# A two-helix minibinder on a Nostocales response regulator

The surface this binder covers belongs to a response regulator from Nostocales. It spans a helix near the start of the target chain and a loop and helix toward the far end, with acidic side chains bordering a nonpolar patch.

Target sequence: MNSLEIFNGLRLLVVDDNVDSLELITAIFETLNTQVMTATLAHNVLTMITEFQPHVLISDISMPDEDGYSLIRKIRAHKDPQVQKIPAIALTGIAYQTSLTQAIDAGFTTYLTKPFDPDNLITVVANLAQNTICNQLTPAS

Starting binder, 65 residues: SEEEEEERAIREERRRLYEVYERMVEQREREGIDDPEYNRKLREVVERIVELTRRVLEIRRRRAQ

Predicted structure:
Amino acid sequence: MNSLEIFNGLRLLVVDDNVDSLELITAIFETLNTQVMTATLAHNVLTMITEFQPHVLISDISMPDEDGYSLIRKIRAHKDPQVQKIPAIALTGIAYQTSLTQAIDAGFTTYLTKPFDPDNLITVVANLAQNTICNQLTPAS
Amino acid sequence: SEEEEEERAIREERRRLYEVYERMVEQREREGIDDPEYNRKLREVVERIVELTRRVLEIRRRRAQ
């Protein structure tokens, strides 16, 4: 599977209270023809997941009202398997000490630190998306 | 190879722009900057980062025959 083709029509949900982070990530993935939806607050994310049906979630951990750990726990407790099993990347700032163990225990699939290498973020998203939508992106012939 | 050197140079320039971006975001938060021109300059930095990312991806596509 060509990893760059995976992005054409891919649906990405990005949750971060920092609008600049959302803008940067959106701009990066839109160059790949990825459909990006963003949220600055965690409380509507479950509704957005149900309606938008993202293939991959990227969520910051450090958010003022509800942190990313609380958000991902709600997602993993959801009754709908498509919501419950969405691959999720924790994206966290250098100022926070987050271990891979903490992110995995909360329910994230993996984590990356800020500042991130755009190539690394793109690669991680592609790998997770292949596990989620491979039947949808495999040629129908 | 020449393509590897080009990609490396582009990634290095993009890293520098990301550092500029981070500093501008941090300064805006620390100083409470609410200035449309500051925000426009920040978007210009983002646009350059995206352009360089596109160039890296194009180089990699050519090599992935």
């Amino acid at each position: 599977m060509n990893s760059l083709e995976i992005f054409n029509g891919l649906r990405l949900l990005v949750v971060d209270d920092n609008v600049d982070s959302l803008e940067l990530i959106t701009a990066i993935f839109e160059t790949l023809n990825t459909q990006v939806m963003t949220a600055t607050l965690a409380h509507n994310v479950l509704t957005m997941i149900t309606e938008f049906q993202p293939h991959v979630l990227i969520s910051d951990i450090s958010m003022p009202d509800e942190d990313g750990y609380s958000l991902i726990r709600k997602i993993r407790a959801h009754k709908d398997p498509q919501v419950q099993k969405i691959p999720a990347i924790a994206l966290t700032g250098i100022a926070y000490q987050t271990s891979l163990t903490q992110a995995i225990d909360a329910g994230f699939t993996t984590y990356l630190t800020k500042p991130f290498d755009p190539d690394n973020l793109i690669t991680v998203v592609a790998n997770l998306a292949q596990n989620t939508i491979c039947n949808q992106l495999t040629p129908a012939s | 190879s020449e393509e590897e050197e080009e990609e490396r140079a582009i990634r290095e320039e993009r890293r520098r722009l990301y550092e500029v971006y981070e500093r501008m975001v941090e300064q805006r938060e620390r100083e409470g900057i609410d200035d449309p021109e500051y925000n426009r300059k920040l978007r210009e930095v983002v646009e350059r980062i995206v352009e360089l990312t596109r160039r890296v991806l194009e180089i990699r596509r050519r090599r992935a025959q």

All structures and outcomes here are computed, not measured. Each design is compared with its parent, the best design up to that point.

## Helix 2 and its surroundings

Binder R54, on helix 2, packs against target T31. Does R54L raise, lower or preserve binding?

Prediction: it raises it greatly, and this design becomes the parent. Leucine touches the same threonine, so a compact, uncharged side chain probably suits this spot better than a long, charged one.

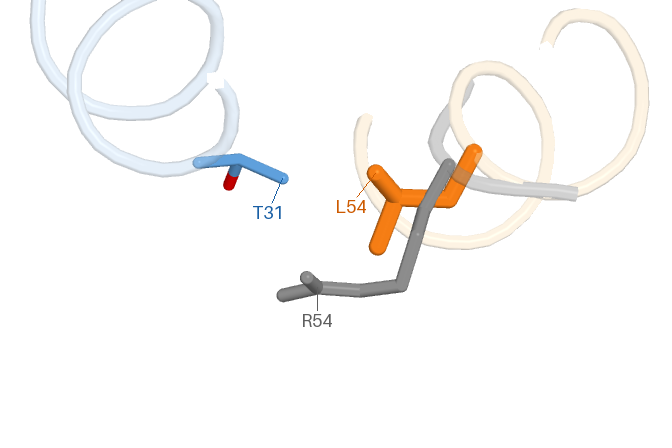
R54L beside target T31, with the old side chain gray, the new one orange and target residues blue. Throughout, dashed lines are the polar contacts of just the one model drawn; the description keeps to bonds found in a majority of the models.

Binder I59 has no steady target contact, while R60 forms a salt bridge with target D119. What follows from I59V with R60T?

Prediction: improvement, and both are carried forward. Neither new residue holds a steady contact, and binder I49 loses target L24. The contacts do not explain the gain.

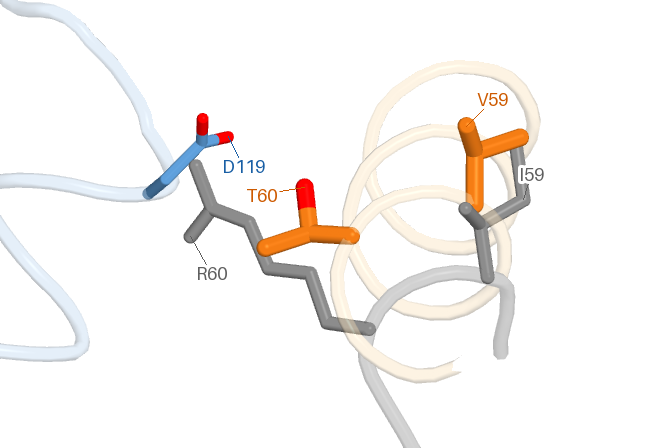
R60T and I59V, shown with target D119.

Binder Y18, on helix 1, rests on target L24, P115 and F116; binder L42 grazes target D20, and L54 meets target T31. Do Y18F, L42R and L54I together improve binding, or are they a liability?

Prediction: they are a liability, and the parent stays. F18 keeps target L24 but trades P115 and F116 for P118, R42 pairs with target E23, and I54 still meets target T31. Despite a new salt bridge the set loses, and no one mutation can be blamed.

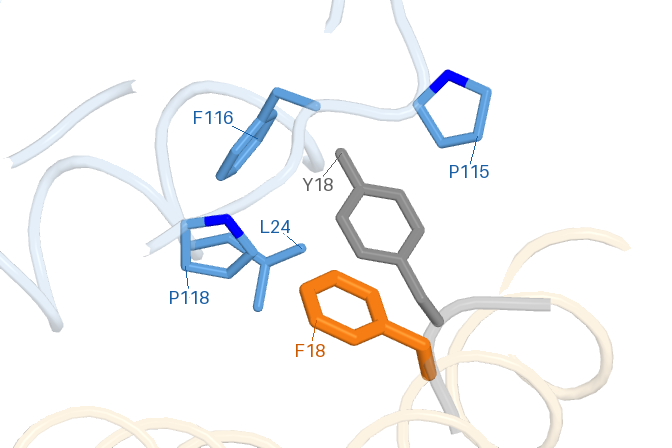
Y18F among target L24, P115, F116 and P118.

## The acidic borders

Binder R28, on helix 1, packs on target D20 and forms a salt bridge with it. Does R28E favour or disfavour binding?

Prediction: it strongly disfavours it. No reliable bound arrangement emerges, probably because an attractive charge pair becomes two repelling carboxylates.

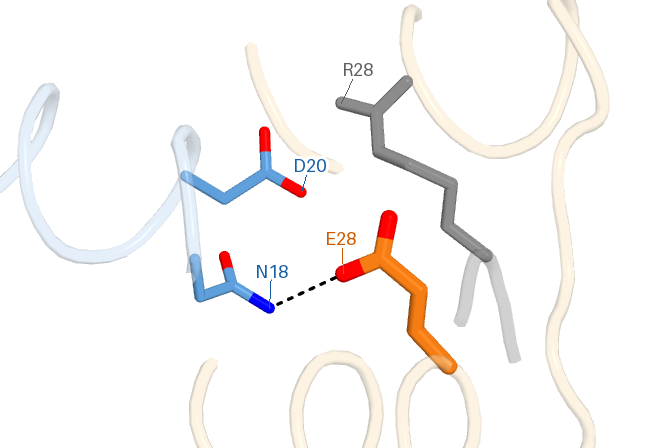
R28E near target N18 and D20.

Earlier on that helix, binder R14 bridges target D117 and D119 and lies against P118. Will R14M raise, lower or preserve binding?

Prediction: it lowers it sharply. Methionine keeps the proline contact but neither salt bridge, suggesting that the charge matters. Elsewhere, binder E29 loses its hydrogen bond to target N18 and sits near the like-charged target D20.

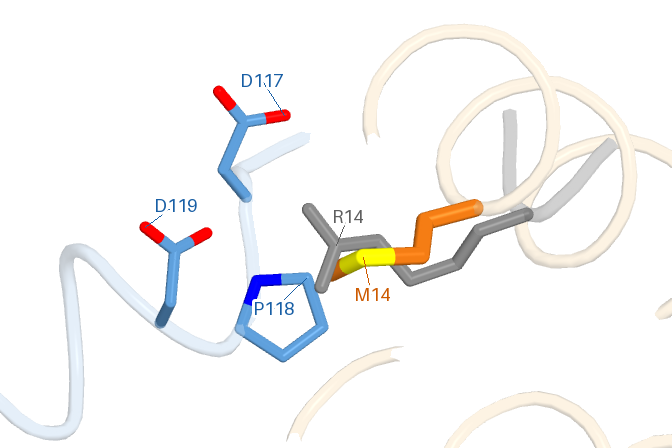
R14M with target D117, P118 and D119.

## Across the nonpolar patch

Binder T53, on helix 2, touches target P118. What verdict describes the effect of T53I?

Prediction: decline, and a steep one. Isoleucine reaches target I28 as well as P118, and binder L57 picks up target L4. Added contacts do not explain a loss, though the larger side chain may crowd the site.

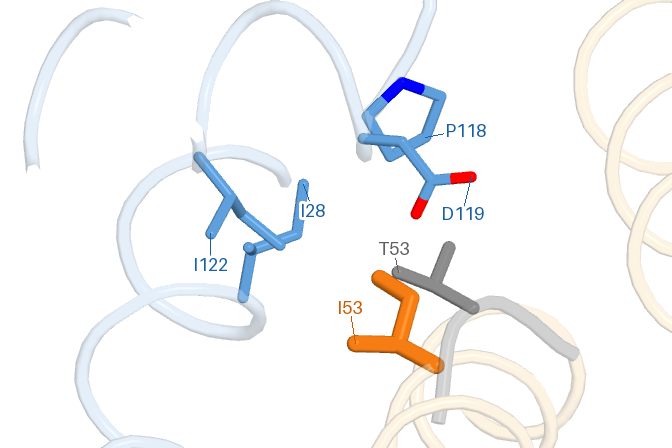
T53I among target I28, P118, D119 and I122.

Binder Y21, on helix 1, packs on target L24 and hydrogen-bonds to the backbone of target D20 and S21. Is Y21V an improvement or a liability?

Prediction: a serious liability. The binder finds no convincing placement. Valine is likely too short to cover the surface that the ring covers.

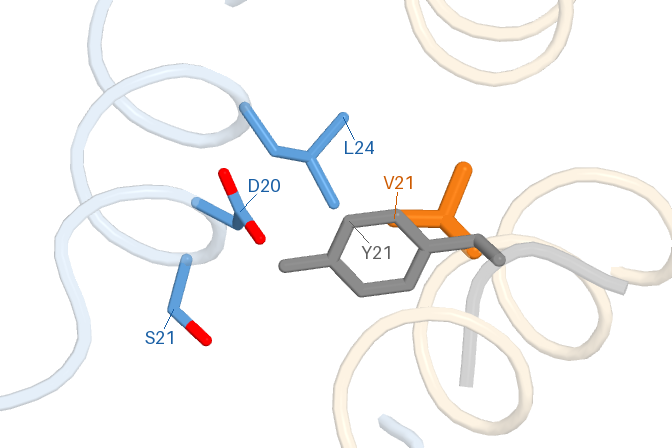
Y21V beside target D20, S21 and L24.

Binder L54 lies against target T31. Is binding favoured or disfavoured by the reversal L54R?

Prediction: heavily disfavoured. Arginine makes no lasting contact. Binder I49 regains target L24, but binder R14, V25 and V50 lose target D117, D20 and I28, respectively. This supports a preference for leucine over arginine here.

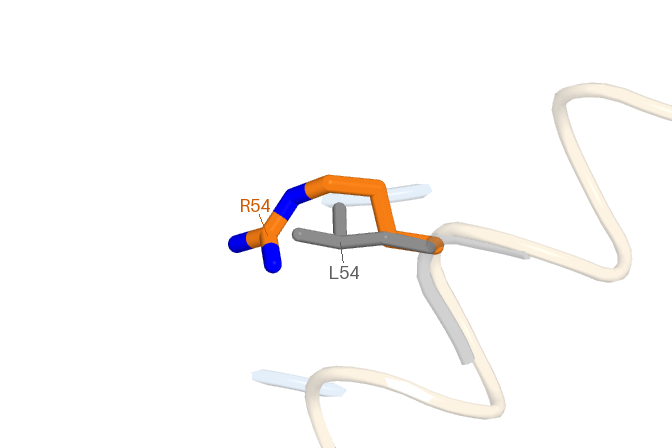
L54R, with the old binder laid onto the new pose and no target residue close enough to draw.

Binder R14 pairs with target D117 and D119, Y18 covers target L24, P115 and F116, and L42 brushes target D20. Do R14K, Y18R and L42Q raise, lower or preserve binding?

Prediction: they lower it greatly, leaving no dependable model of the complex. Lysine offers fewer hydrogen bonds than arginine, and R18 would bring charge onto a nonpolar surface, but the three effects cannot be separated.

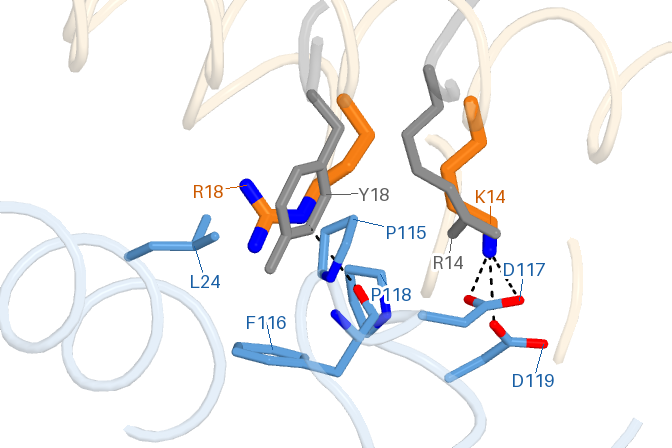
Y18R and R14K with target L24 and P115 through D119.

Binder V50, on helix 2, sits against target A27, I28 and T31. Which word sums up V50L?

Prediction: decline, by a wide margin. The binder's position becomes uncertain. The helices probably approach too closely here to admit an extra carbon.

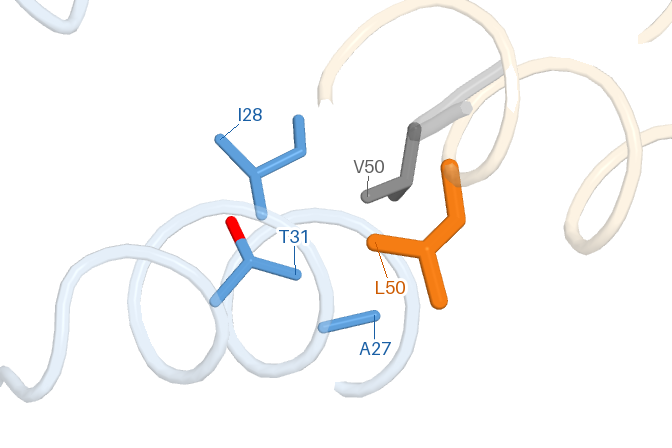
V50L facing target A27, I28 and T31.

Binder V25 and R28 both contact target D20, and binder T53 touches target P118. Do V25Q, R28N and T53F help binding or hurt it?

Prediction: they hurt it badly, and no trustworthy complex emerges. Removing the charge at 28 and enlarging 53 both echo earlier losses, although none of the three is isolated here.

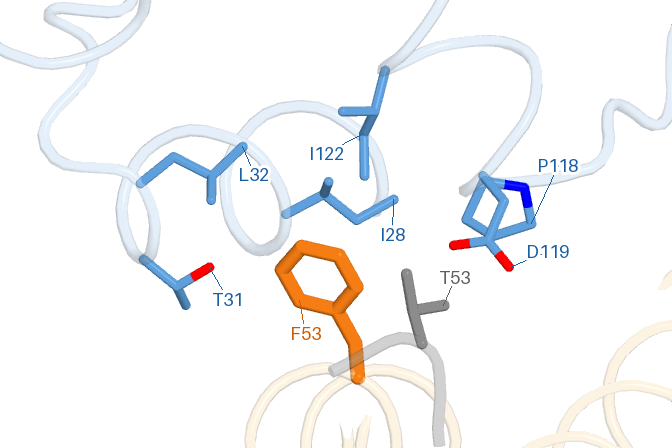
T53F among target I28, T31, L32, P118, D119 and I122.

Binder V46, on helix 2, packs against target L24. Would V46K favour or disfavour binding?

Prediction: it disfavours it severely. The binder cannot be placed with confidence. Although target E23 is nearby, a long, charged lysine is probably a poor partner for the leucine.

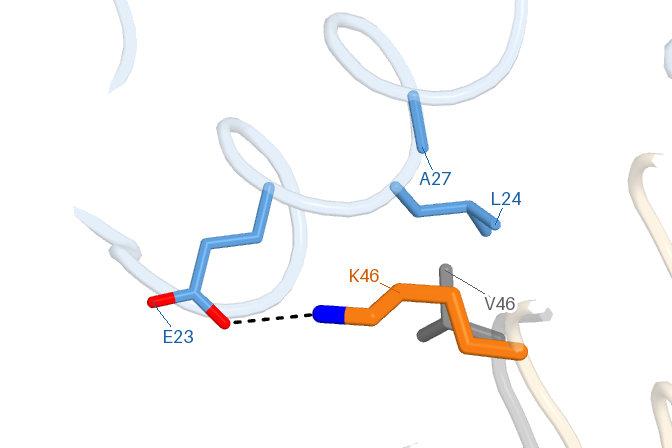
V46K near target E23, L24 and A27.

Binder V25 touches target D20, R43 pairs with target E23, and V46 meets target L24. Is binding raised, lowered or preserved by V25L, R43K and V46F?

Prediction: lowered, substantially. L25 keeps its contact, K43 loses the salt bridge, and F46 spreads over target E23, L24 and A27. The binder shifts, gaining some contacts but losing those of its R14, Y18 and E29 with target D117, P115 and N18, respectively. Added bulk may displace it, though the lost charge pair could also matter.

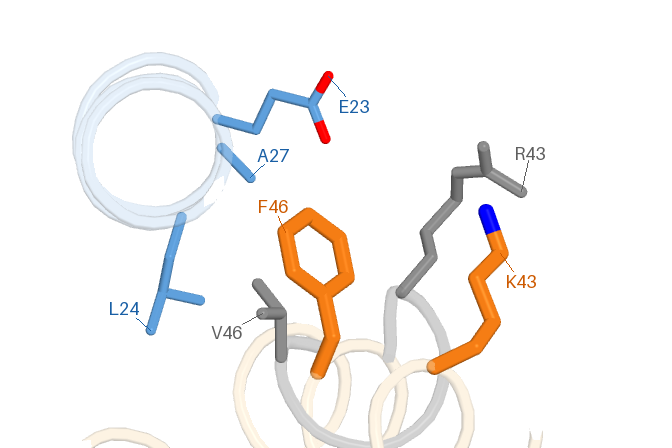
V46F and R43K with target E23, L24 and A27.

Binder V50 faces target A27, I28 and T31. What does V50A bring?

Prediction: improvement, giving a new parent. Alanine keeps target A27 and I28, and both it and binder L54 are now clear of target T31. Binder Y18, I49 and L57 gain target P118, L24 and L4, respectively. A smaller residue seems to let its neighbours settle, consistent with the loss on V50L.

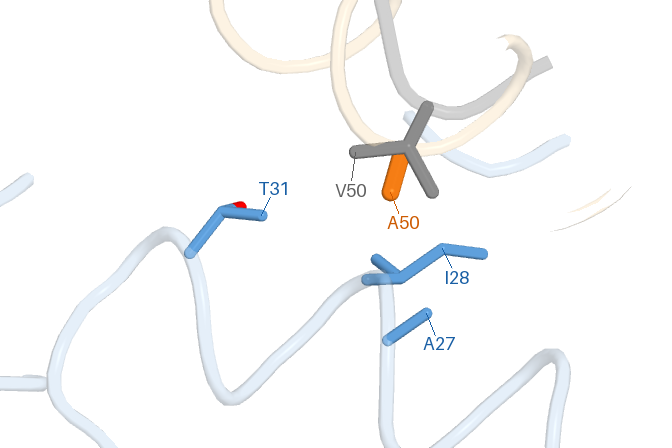
V50A facing target A27, I28 and T31.

In this parent, binder T53 only skims target I28, P118, D119 and I122. Does T53W improve binding, or is it a liability?

Prediction: it is a major liability, with no credible bound structure. All three larger residues tried here appear in losing designs, suggesting that light contact does not mean spare room.

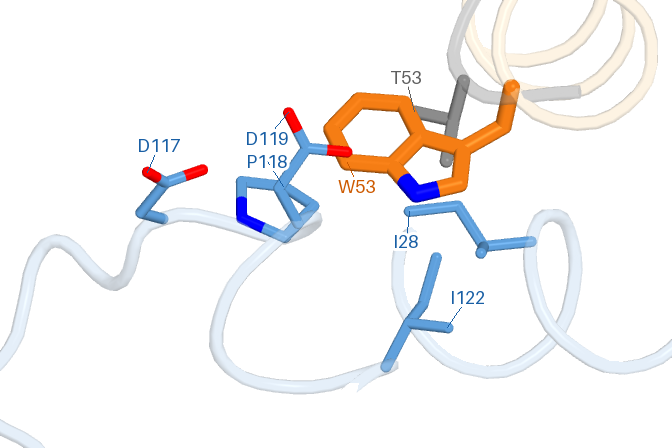
T53W among target I28, D117, P118, D119 and I122.

## The polar rim

Binder Y21 packs on target D20 and L24 and hydrogen-bonds to the backbone of target D20 and S21. Binder T60 and R61 have no steady partners. Do Y21F, T60R and R61E favour or disfavour binding?

Prediction: they favour it, and all three pass to the new parent. F21 keeps the packing without the hydrogen bonds, R60 again bridges to target D119, and E61 hydrogen-bonds to target S3. Binder R11 and Y38 gain target D117 and D20, respectively, while binder Y18 stops packing on target F116. The hydroxyl at 21 appears dispensable, but the credit cannot be divided.

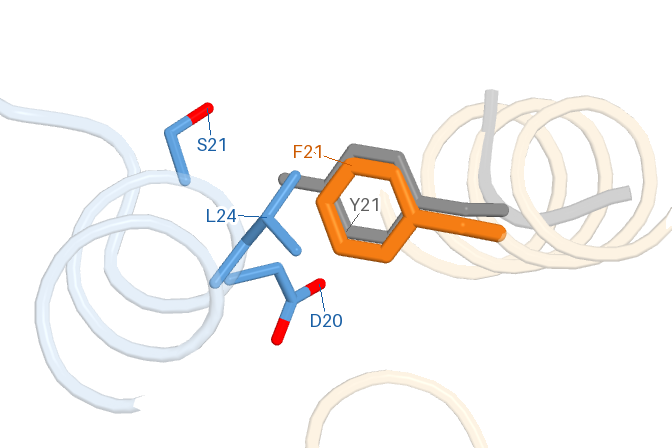
Y21F beside target D20, S21 and L24.

Binder E61 hydrogen-bonds to both the side chain and backbone of target S3. Does E61A raise, lower or preserve binding?

Prediction: it roughly preserves it, and the parent stays. Alanine makes no steady contact, so those bonds probably add little, as is common where water competes for them.

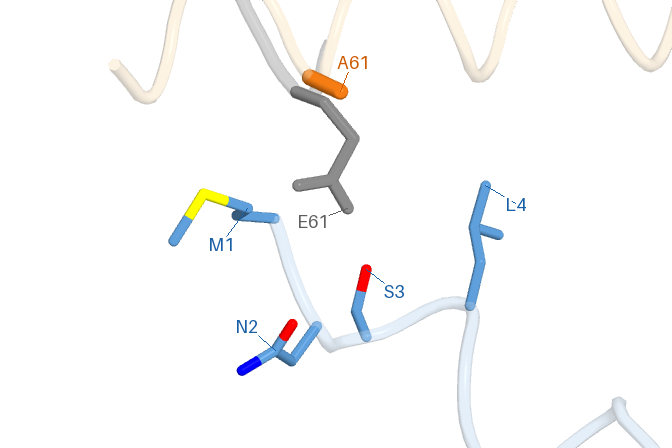
E61A near target M1, N2, S3 and L4.

## What this target wants

The best design carries Y21F, V50A, R54L, I59V and R61E, with R60 restored. Its interface is modelled with confidence, and it is predicted to bind far better than the start.

Final binder: SEEEEEERAIREERRRLYEVFERMVEQREREGIDDPEYNRKLREVVERIAELTLRVLEVRERRAQ

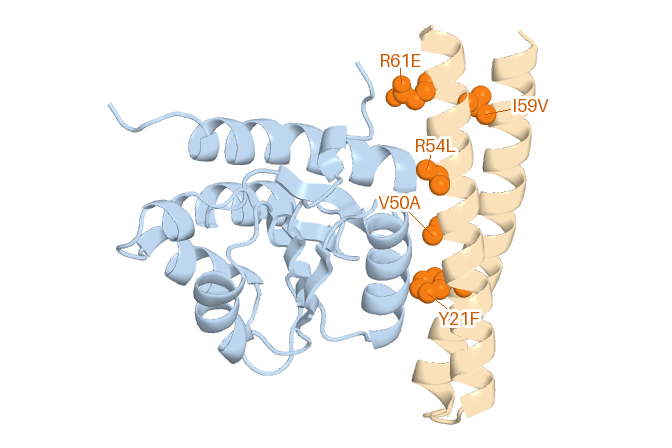
The whole final complex, with the target pale blue, the binder pale orange and side chains that differ from the start as orange spheres.

The predictions favour arginine at binder 14, facing target D117 and D119, and at binder 28, facing target D20. Binder R11 and R60 also form salt bridges, though neither is tested alone, and position 61 tolerates alanine.

Over the nonpolar patch, they favour an aromatic ring at binder 21 and valine at 46, both against target L24, with Y18 retained by target P115 and P118. Along helix 2 they favour alanine at 50, threonine at 53 and leucine at 54, while binder L57 covers target L4, L32 and I122.

They argue against bulk at binder 50 or 53, a long, positively charged side chain at 46 or 54, shrinking 21 to valine, and removing or reversing the charge at 14 or 28.